Client: The target is a phage protein Gp138 N-terminal domain-containing protein from Pseudomonadota: MLNDIQTRIKSLFDHVDGAANVRDAIGQPIQRASVAFVVPVRERPAPNGRDVDIGQPLQEMIVTFGVVIGIKSVNDSTGNKAITTLESYRTNLRNSLYGWKPNAAYEPILLGDGDLVAFASGGLWWVDRFTTNTWYQGVNG

The starting design is an 87-residue minibinder: HSPAEFRALIRRIQRHIRAYRRENRALRRELRRLSRLYDAALEDEDATEEETWRILLQILRQMVRIENAAHRLRMQIIRAIEDYLAA

Folding the sequences together gives this model.
Amino acid sequence: MLNDIQTRIKSLFDHVDGAANVRDAIGQPIQRASVAFVVPVRERPAPNGRDVDIGQPLQEMIVTFGVVIGIKSVNDSTGNKAITTLESYRTNLRNSLYGWKPNAAYEPILLGDGDLVAFASGGLWWVDRFTTNTWYQGVNG
Amino acid sequence: HSPAEFRALIRRIQRHIRAYRRENRALRRELRRLSRLYDAALEDEDATEEETWRILLQILRQMVRIENAAHRLRMQIIRAIEDYLAA
Repeated sequence: MLNDIQTRIKSLFDHVDGAANVRDAIGQPIQRASVAFVVPVRERPAPNGRDVDIGQPLQEMIVTFGVVIGIKSVNDSTGNKAITTLESYRTNLRNSLYGWKPNAAYEPILLGDGDLVAFASGGLWWVDRFTTNTWYQGVNG
Repeated sequence: HSPAEFRALIRRIQRHIRAYRRENRALRRELRRLSRLYDAALEDEDATEEETWRILLQILRQMVRIENAAHRLRMQIIRAIEDYLAA
């Protein structure tokens, strides 16, 4: 699922990568105008998400992931240019993911909270949270 | 520019590098601690989504601190060179 999301948004940013690379990427200067990283957050059972009474071992799972956004901005002592640029990238990201099914196993993605990570010397970092649902079908039944 | 001025430039840069190395070592030690907490939260059945999200934000903020420290060193070196060339 996370790889499907990376593929989906790859055209929206100069560089897109997964969680294993976010730790290395943020430790370096933002070298591209924009970067994004798809990171896992949590998977948990949905309330009343079991469906064993109809003879199928099904469990609904809520899946949360994040998209970390880095925006390069130079000569931007107030951060206003980076914020304006961020708003455009966030609009494109949310339009791309909201209501989209990552694959047949997943429900359409819903929007979640967004948080400012920090203003960096060369721009800013932001993270958006997203949720979807999937059904796990048991093999013992 | 004189040999004395050049030696002063080199000493100024070396002071900045030493300070950066101390700061970067401390910042990366804290990042490793936060990374262990995050990995533990991902495997903990009792951890909440909000706890995991909070640790993720701390990691991201720590990574920015590392980037800012590196950027600060680069700017200090550039400024030192500019001051030397303008003298």

What is the site like?

Consultant: The target's strands present hydrophobic residues, including Val41, Val68, Val117, Trp125 and Val127, along with the charged Arg42, Arg44, Asp113, Asp115 and Arg129. A target helix adds Arg23, Ile26 and Gly27. All structures and outcomes here are computed, not measured.

Client: Would you expect Ala47Leu+Glu49Gln, in the binder's loop and second helix, to help it engage the target?

Consultant: The starting design has no reliable placement, so the old contacts are unknown. No, the pair should hinder engagement. The variant cannot be placed either, and neither change can be singled out.

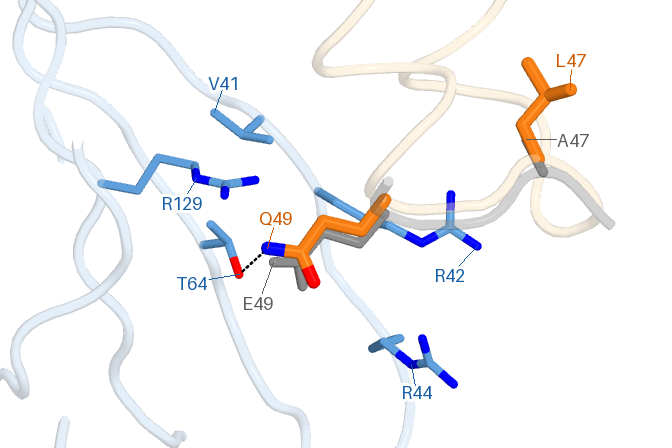
Ala47Leu+Glu49Gln with target Arg42, Arg44 and Arg129, old side chains in gray, new ones in orange and target residues in blue. In every panel, a dashed line is a polar contact in that particular model; the text goes by what most predictions agree on, which may be fewer bonds.

Client: My colleague thinks Met63Gln, in the second helix, binds more poorly than the running best. Is that true?

Consultant: No, predicted binding is comparable. Gln63 rests against target Arg23, but brings no clear advantage, so the starting design stays.

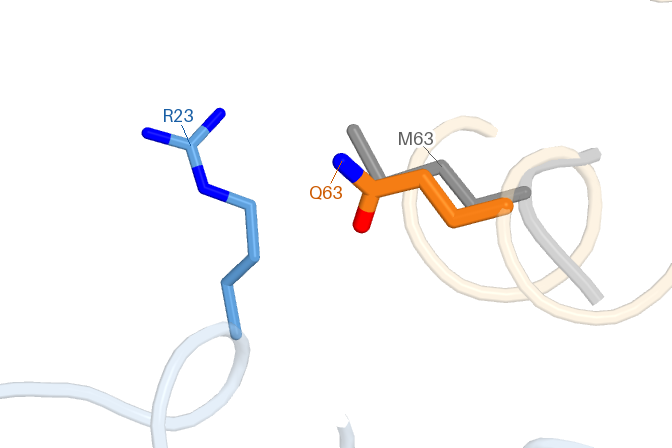
Met63Gln with target Arg23, the old binder overlaid on the new pose.

Client: Does Trp53Gln+Asn68His, both in the second helix, disrupt association?

Consultant: Yes, association is predicted to suffer. Without a dependable pose before or after, contacts cannot say why.

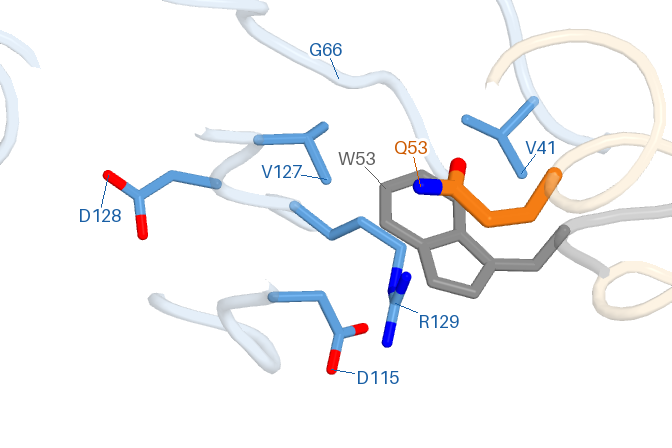
Trp53Gln with target Val41, Asp115, Val127 and Arg129.

Client: Does Leu31Phe+Glu67Ser, one change in each helix, enhance binding?

Consultant: Yes, it enhances predicted binding and becomes the running best. The binder now has a credible pose, with Phe31 against target Arg23 and Ile26, and Ser67 grazing target Gly27, Gln28 and Pro29. The ring may add packing, or serine may fit where glutamate does not; this step cannot separate them.

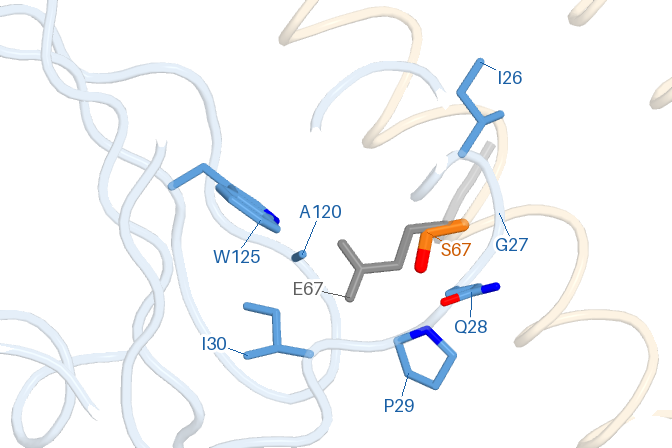
Glu67Ser with target Gly27, Gln28 and Pro29.

Client: Does binding survive Trp53Lys+Met63Ile intact?

Consultant: Trp53 lies on target Val41, Val127 and Arg129 and hydrogen-bonds to Asp115, while Met63 touches target Val22 and Ile26. No, predicted binding weakens greatly, and the pose becomes uncertain. Losing the well-connected indole ring is a plausible cause, though Ile63 may contribute.

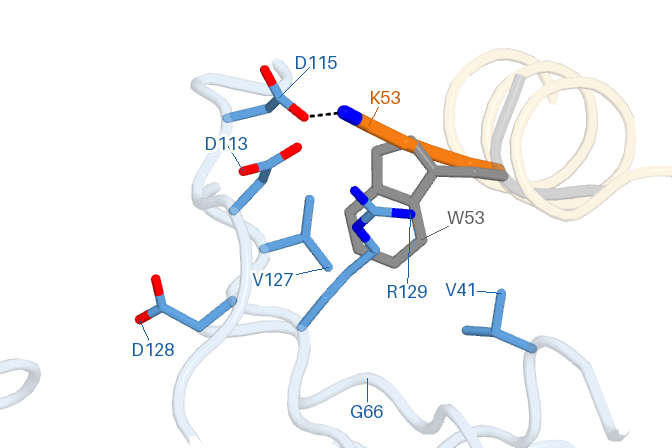
Trp53Lys with target Val41, Asp115, Val127 and Arg129.

Client: Would you classify Glu49Ser as affinity-enhancing, affinity-reducing or neutral?

Consultant: Glu49 touches target Arg42, hydrogen-bonds to Thr64 and forms a salt bridge with Arg129. The change is predicted to be affinity-reducing. Ser49 only skims target Arg42, Arg44 and Thr64. Some contacts shift nearby, but they apparently cannot replace the reach and charge of glutamate.

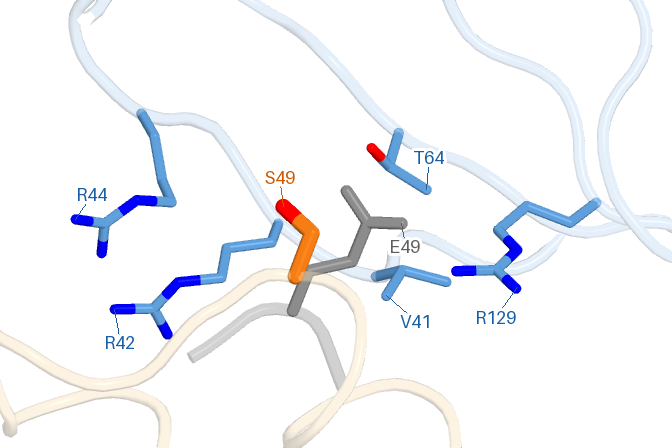
Glu49Ser with target Arg42, Arg44, Thr64 and Arg129.

Client: Would you expect Leu60Pro to help engagement?

Consultant: Leu60, within the second helix, sits on target Val68, Val117 and Val127. No, it should hinder engagement, and no reliable pose remains. Proline lacks the backbone hydrogen-bond donor a helix needs, so it probably distorts the helix as well as giving up packing.

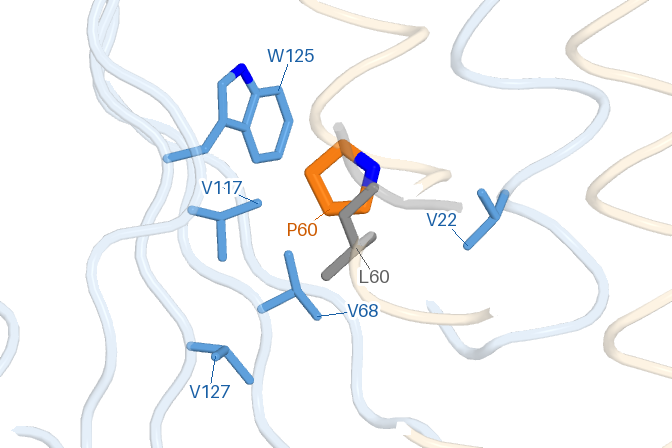
Leu60Pro with target Val68, Val117 and Val127.

Client: Is my colleague right that Asn68Ser binds more poorly than the running best?

Consultant: Asn68 only brushes target Phe119, Ala120 and Ser121. No, computed binding is comparable. Ser68 just reaches target Ala120, while binder Val64 and His71 lose their packing on target Ala120 and Ser121. This edge seems tolerant, though the change is not kept.

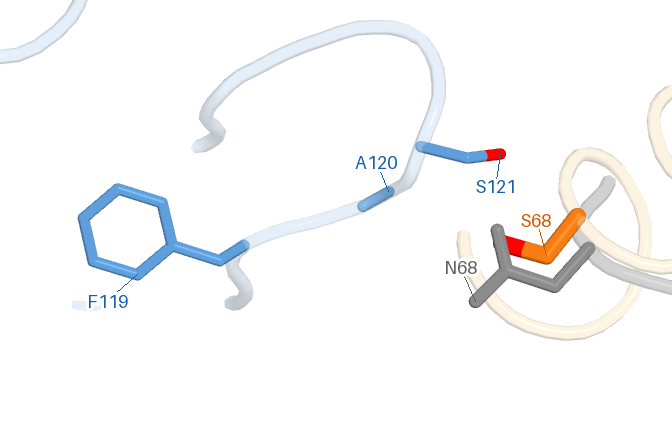
Asn68Ser with target Phe119, Ala120 and Ser121.

Client: Does Leu60Val, at the position facing the target's valines, disrupt association?

Consultant: No, modelled association is unaffected. Val60 meets target Val68, Val117 and Trp125, and binder Leu57 takes over contact with target Val127, although binder Arg61 loses a hydrogen bond to target Leu116. Unlike proline, valine probably preserves both the helix and its hydrophobic face. The running best keeps leucine.

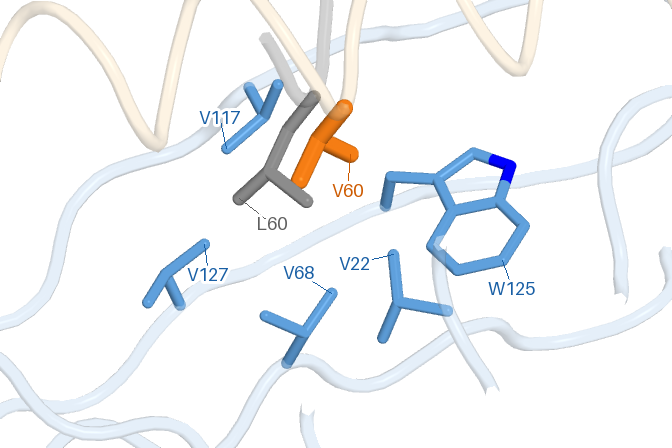
Leu60Val with target Val68, Val117, Trp125 and Val127.

Client: Does Ser67Asn enhance binding?

Consultant: Ser67 lightly touches target Gly27 through Pro29. No, predicted binding is unaltered, so serine stays. Asn67 hydrogen-bonds to the backbone of target Gln28, but that bond may merely replace one to water.

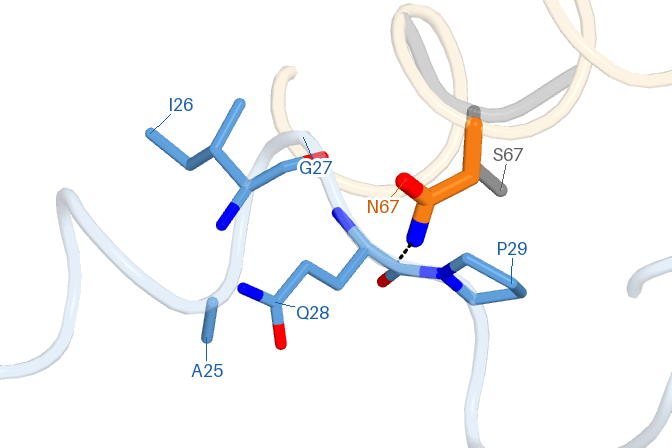
Ser67Asn with target Gly27, Gln28 and Pro29.

Client: Does binding survive Val64Tyr intact?

Consultant: Val64, in the second helix, nestles against target Ala118, Ala120 and Trp125. No, binding is expected to weaken. Tyr64 keeps the alanines but loses Trp125, and binder Arg61 and His71 lose a hydrogen bond to target Val117 and packing on target Ser121, respectively. The ring is probably too bulky for this spot.

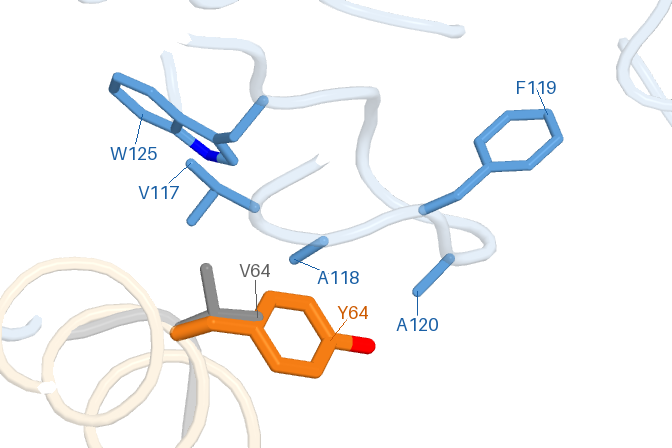
Val64Tyr with target Ala118, Ala120 and Trp125.

Client: How would you classify Ala47Phe: enhancing, reducing or neutral?

Consultant: Ala47, in the loop, hydrogen-bonds through its backbone to target Arg42. The change is computed to be affinity-enhancing and joins the running best. Phe47 makes the same bond and nothing new, so the contacts do not explain the gain.

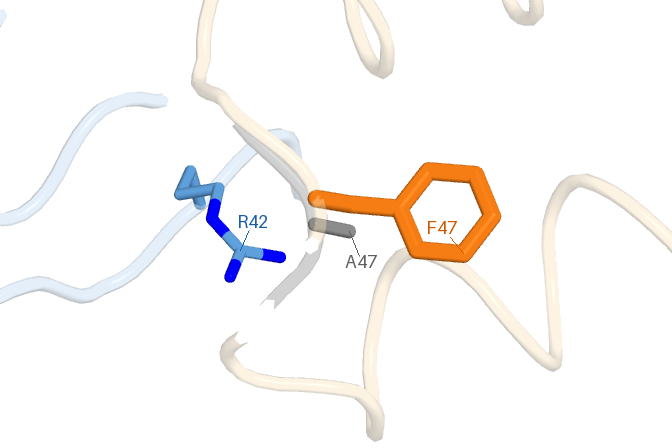
Ala47Phe with target Arg42.

Client: Would you expect Phe31Ser to help engagement?

Consultant: Phe31, in the first helix, leans on target Ile26. No, predicted engagement seems unaffected, and phenylalanine stays. Ser31 makes no lasting contact, but binder Ile59 and Leu60 reach target Arg23 and Ile26, perhaps compensating. The ring looks dispensable here, which hints that Glu67Ser matters more in the earlier pair.

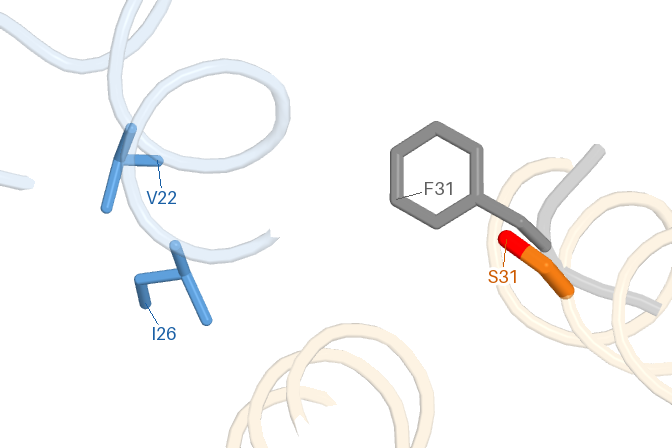
Phe31Ser with target Val22 and Ile26.

Client: My colleague thinks Thr52Glu binds more poorly than the running best. What is your opinion?

Consultant: Thr52, in the second helix, rests on target Val41. The prediction agrees with your colleague, by a large margin. Glu52 gains a salt bridge with target Arg42, but binder Tyr38 and Leu42 lose their contacts with target Pro40, and binder Ala41 loses its bond to target Arg42. Binder Glu50 also ends up near the like charge of target Asp113. The new bridge seems to cost the surrounding fit.

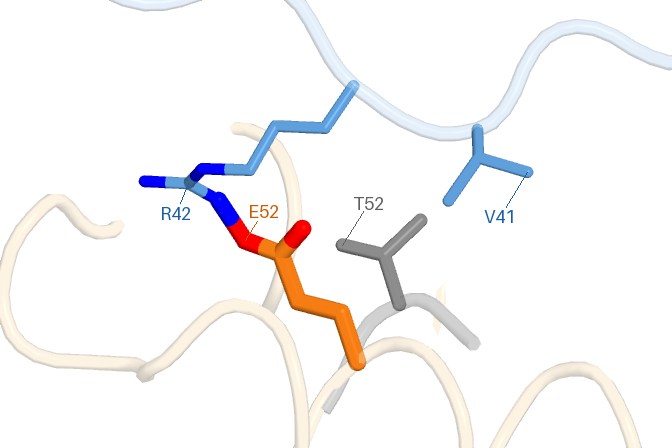
Thr52Glu with target Val41 and Arg42.

Client: Does Trp53Arg disrupt association?

Consultant: Trp53 still spans target Val41, Val127 and Arg129 and bonds to Asp115. Yes, predicted association is severely disrupted, leaving no trustworthy pose. This step isolates the position: arginine probably cannot cover the valines as the indole does, and it would bring positive charge beside target Arg129.

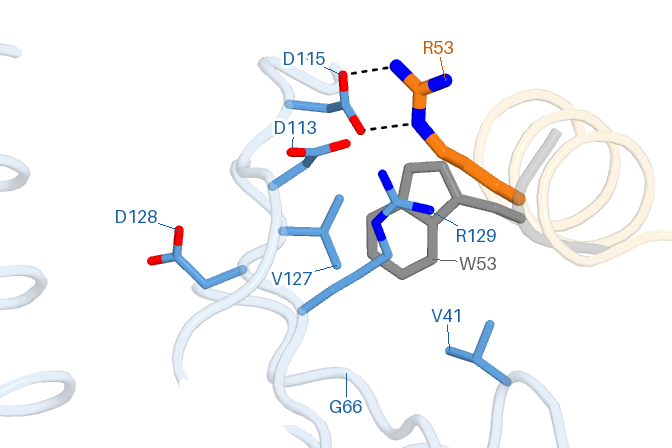
Trp53Arg with target Val41, Asp115, Val127 and Arg129.

Client: Does Met63Gly enhance binding?

Consultant: Met63 lies against target Ile26. Yes, it greatly enhances predicted binding and is carried forward. Gly63 hardly meets target Ile26 and Gly27, but binder Leu60 and Val64 now reach Ile26, and binder Ile59 reaches target Arg23. Removing the side chain may let the helix settle closer, room that glutamine or isoleucine would not offer. Some of those contacts also appear with Phe31Ser without benefit, so they are only a partial explanation.

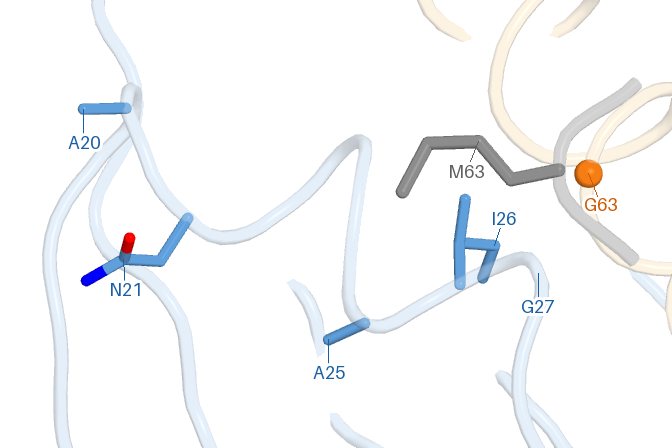
Met63Gly with target Ile26 and Gly27.

Client: Does binding survive Glu49Phe intact?

Consultant: Glu49 now pairs with both target Arg44 and Arg129 and hydrogen-bonds to Thr64. No, modelled binding weakens. Phe49 lies across target Arg42, Arg44, Ile62 and Thr64, but makes none of those polar bonds. As with serine, the missing carboxylate is the likely cause.

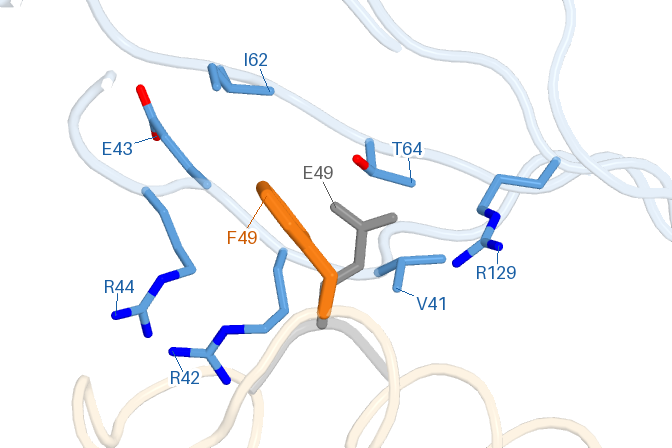
Glu49Phe with target Arg42, Arg44, Ile62, Thr64 and Arg129.

Client: Is Glu45Gln affinity-enhancing, affinity-reducing or neutral?

Consultant: Glu45, in the loop, bonds through its backbone to target Arg42. The change is predicted to be neutral and is not kept. Gln45 only grazes that arginine, suggesting that neither the bond nor the charge is essential.

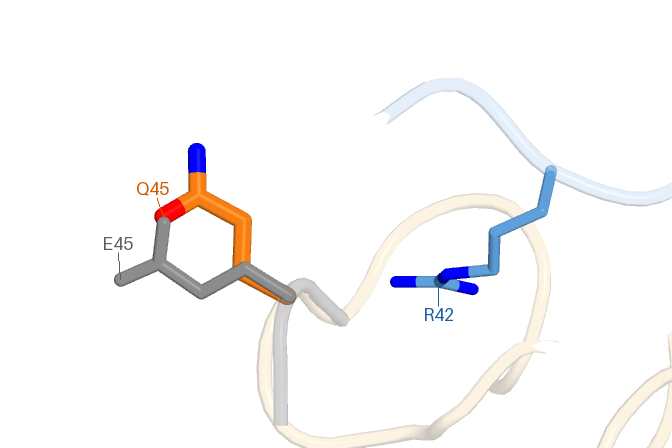
Glu45Gln with target Arg42.

Client: Which design is best overall?

Consultant: The one with Leu31Phe+Ala47Phe+Met63Gly+Glu67Ser, which has a confidently modelled interface and is predicted to bind far better than the start: HSPAEFRALIRRIQRHIRAYRRENRALRREFRRLSRLYDAALEDEDFTEEETWRILLQILRQGVRISNAAHRLRMQIIRAIEDYLAA

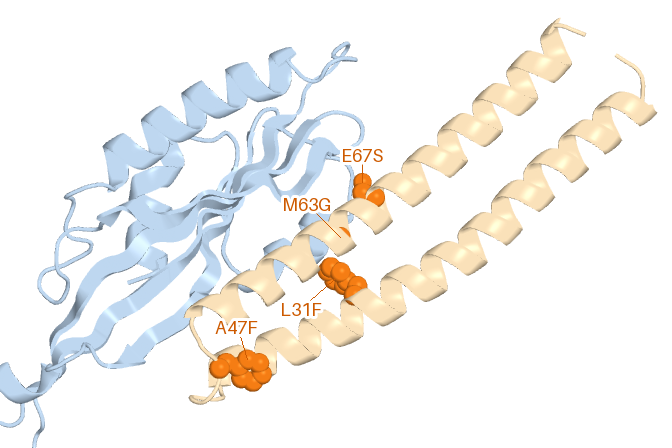
The final complex, with the target in pale blue, the binder in pale orange and side chains that differ from the start as orange spheres.

Client: So what does this target want from a binder?

Consultant: The predictions favor an interface carried mainly by the binder's second helix. They favor tryptophan at 53, covering target Val41 and Val127 while bonding to Asp115, and glutamate at 49, pairing with target Arg44 and Arg129. Position 60 suits an aliphatic side chain, leucine or valine, and position 64 a compact one like valine. Beside the target's helix, they favor glycine at 63 and a small, neutral polar residue at 67. Phenylalanine at loop position 47 helps for unclear reasons, while 31, 45 and 68 tolerate the single changes tried.

They disfavor replacing Trp53, removing the charge at 49, proline at 60, a bulky ring at 64 and glutamate in place of Thr52, where even a new salt bridge does not appear to repay the disturbed contacts around it.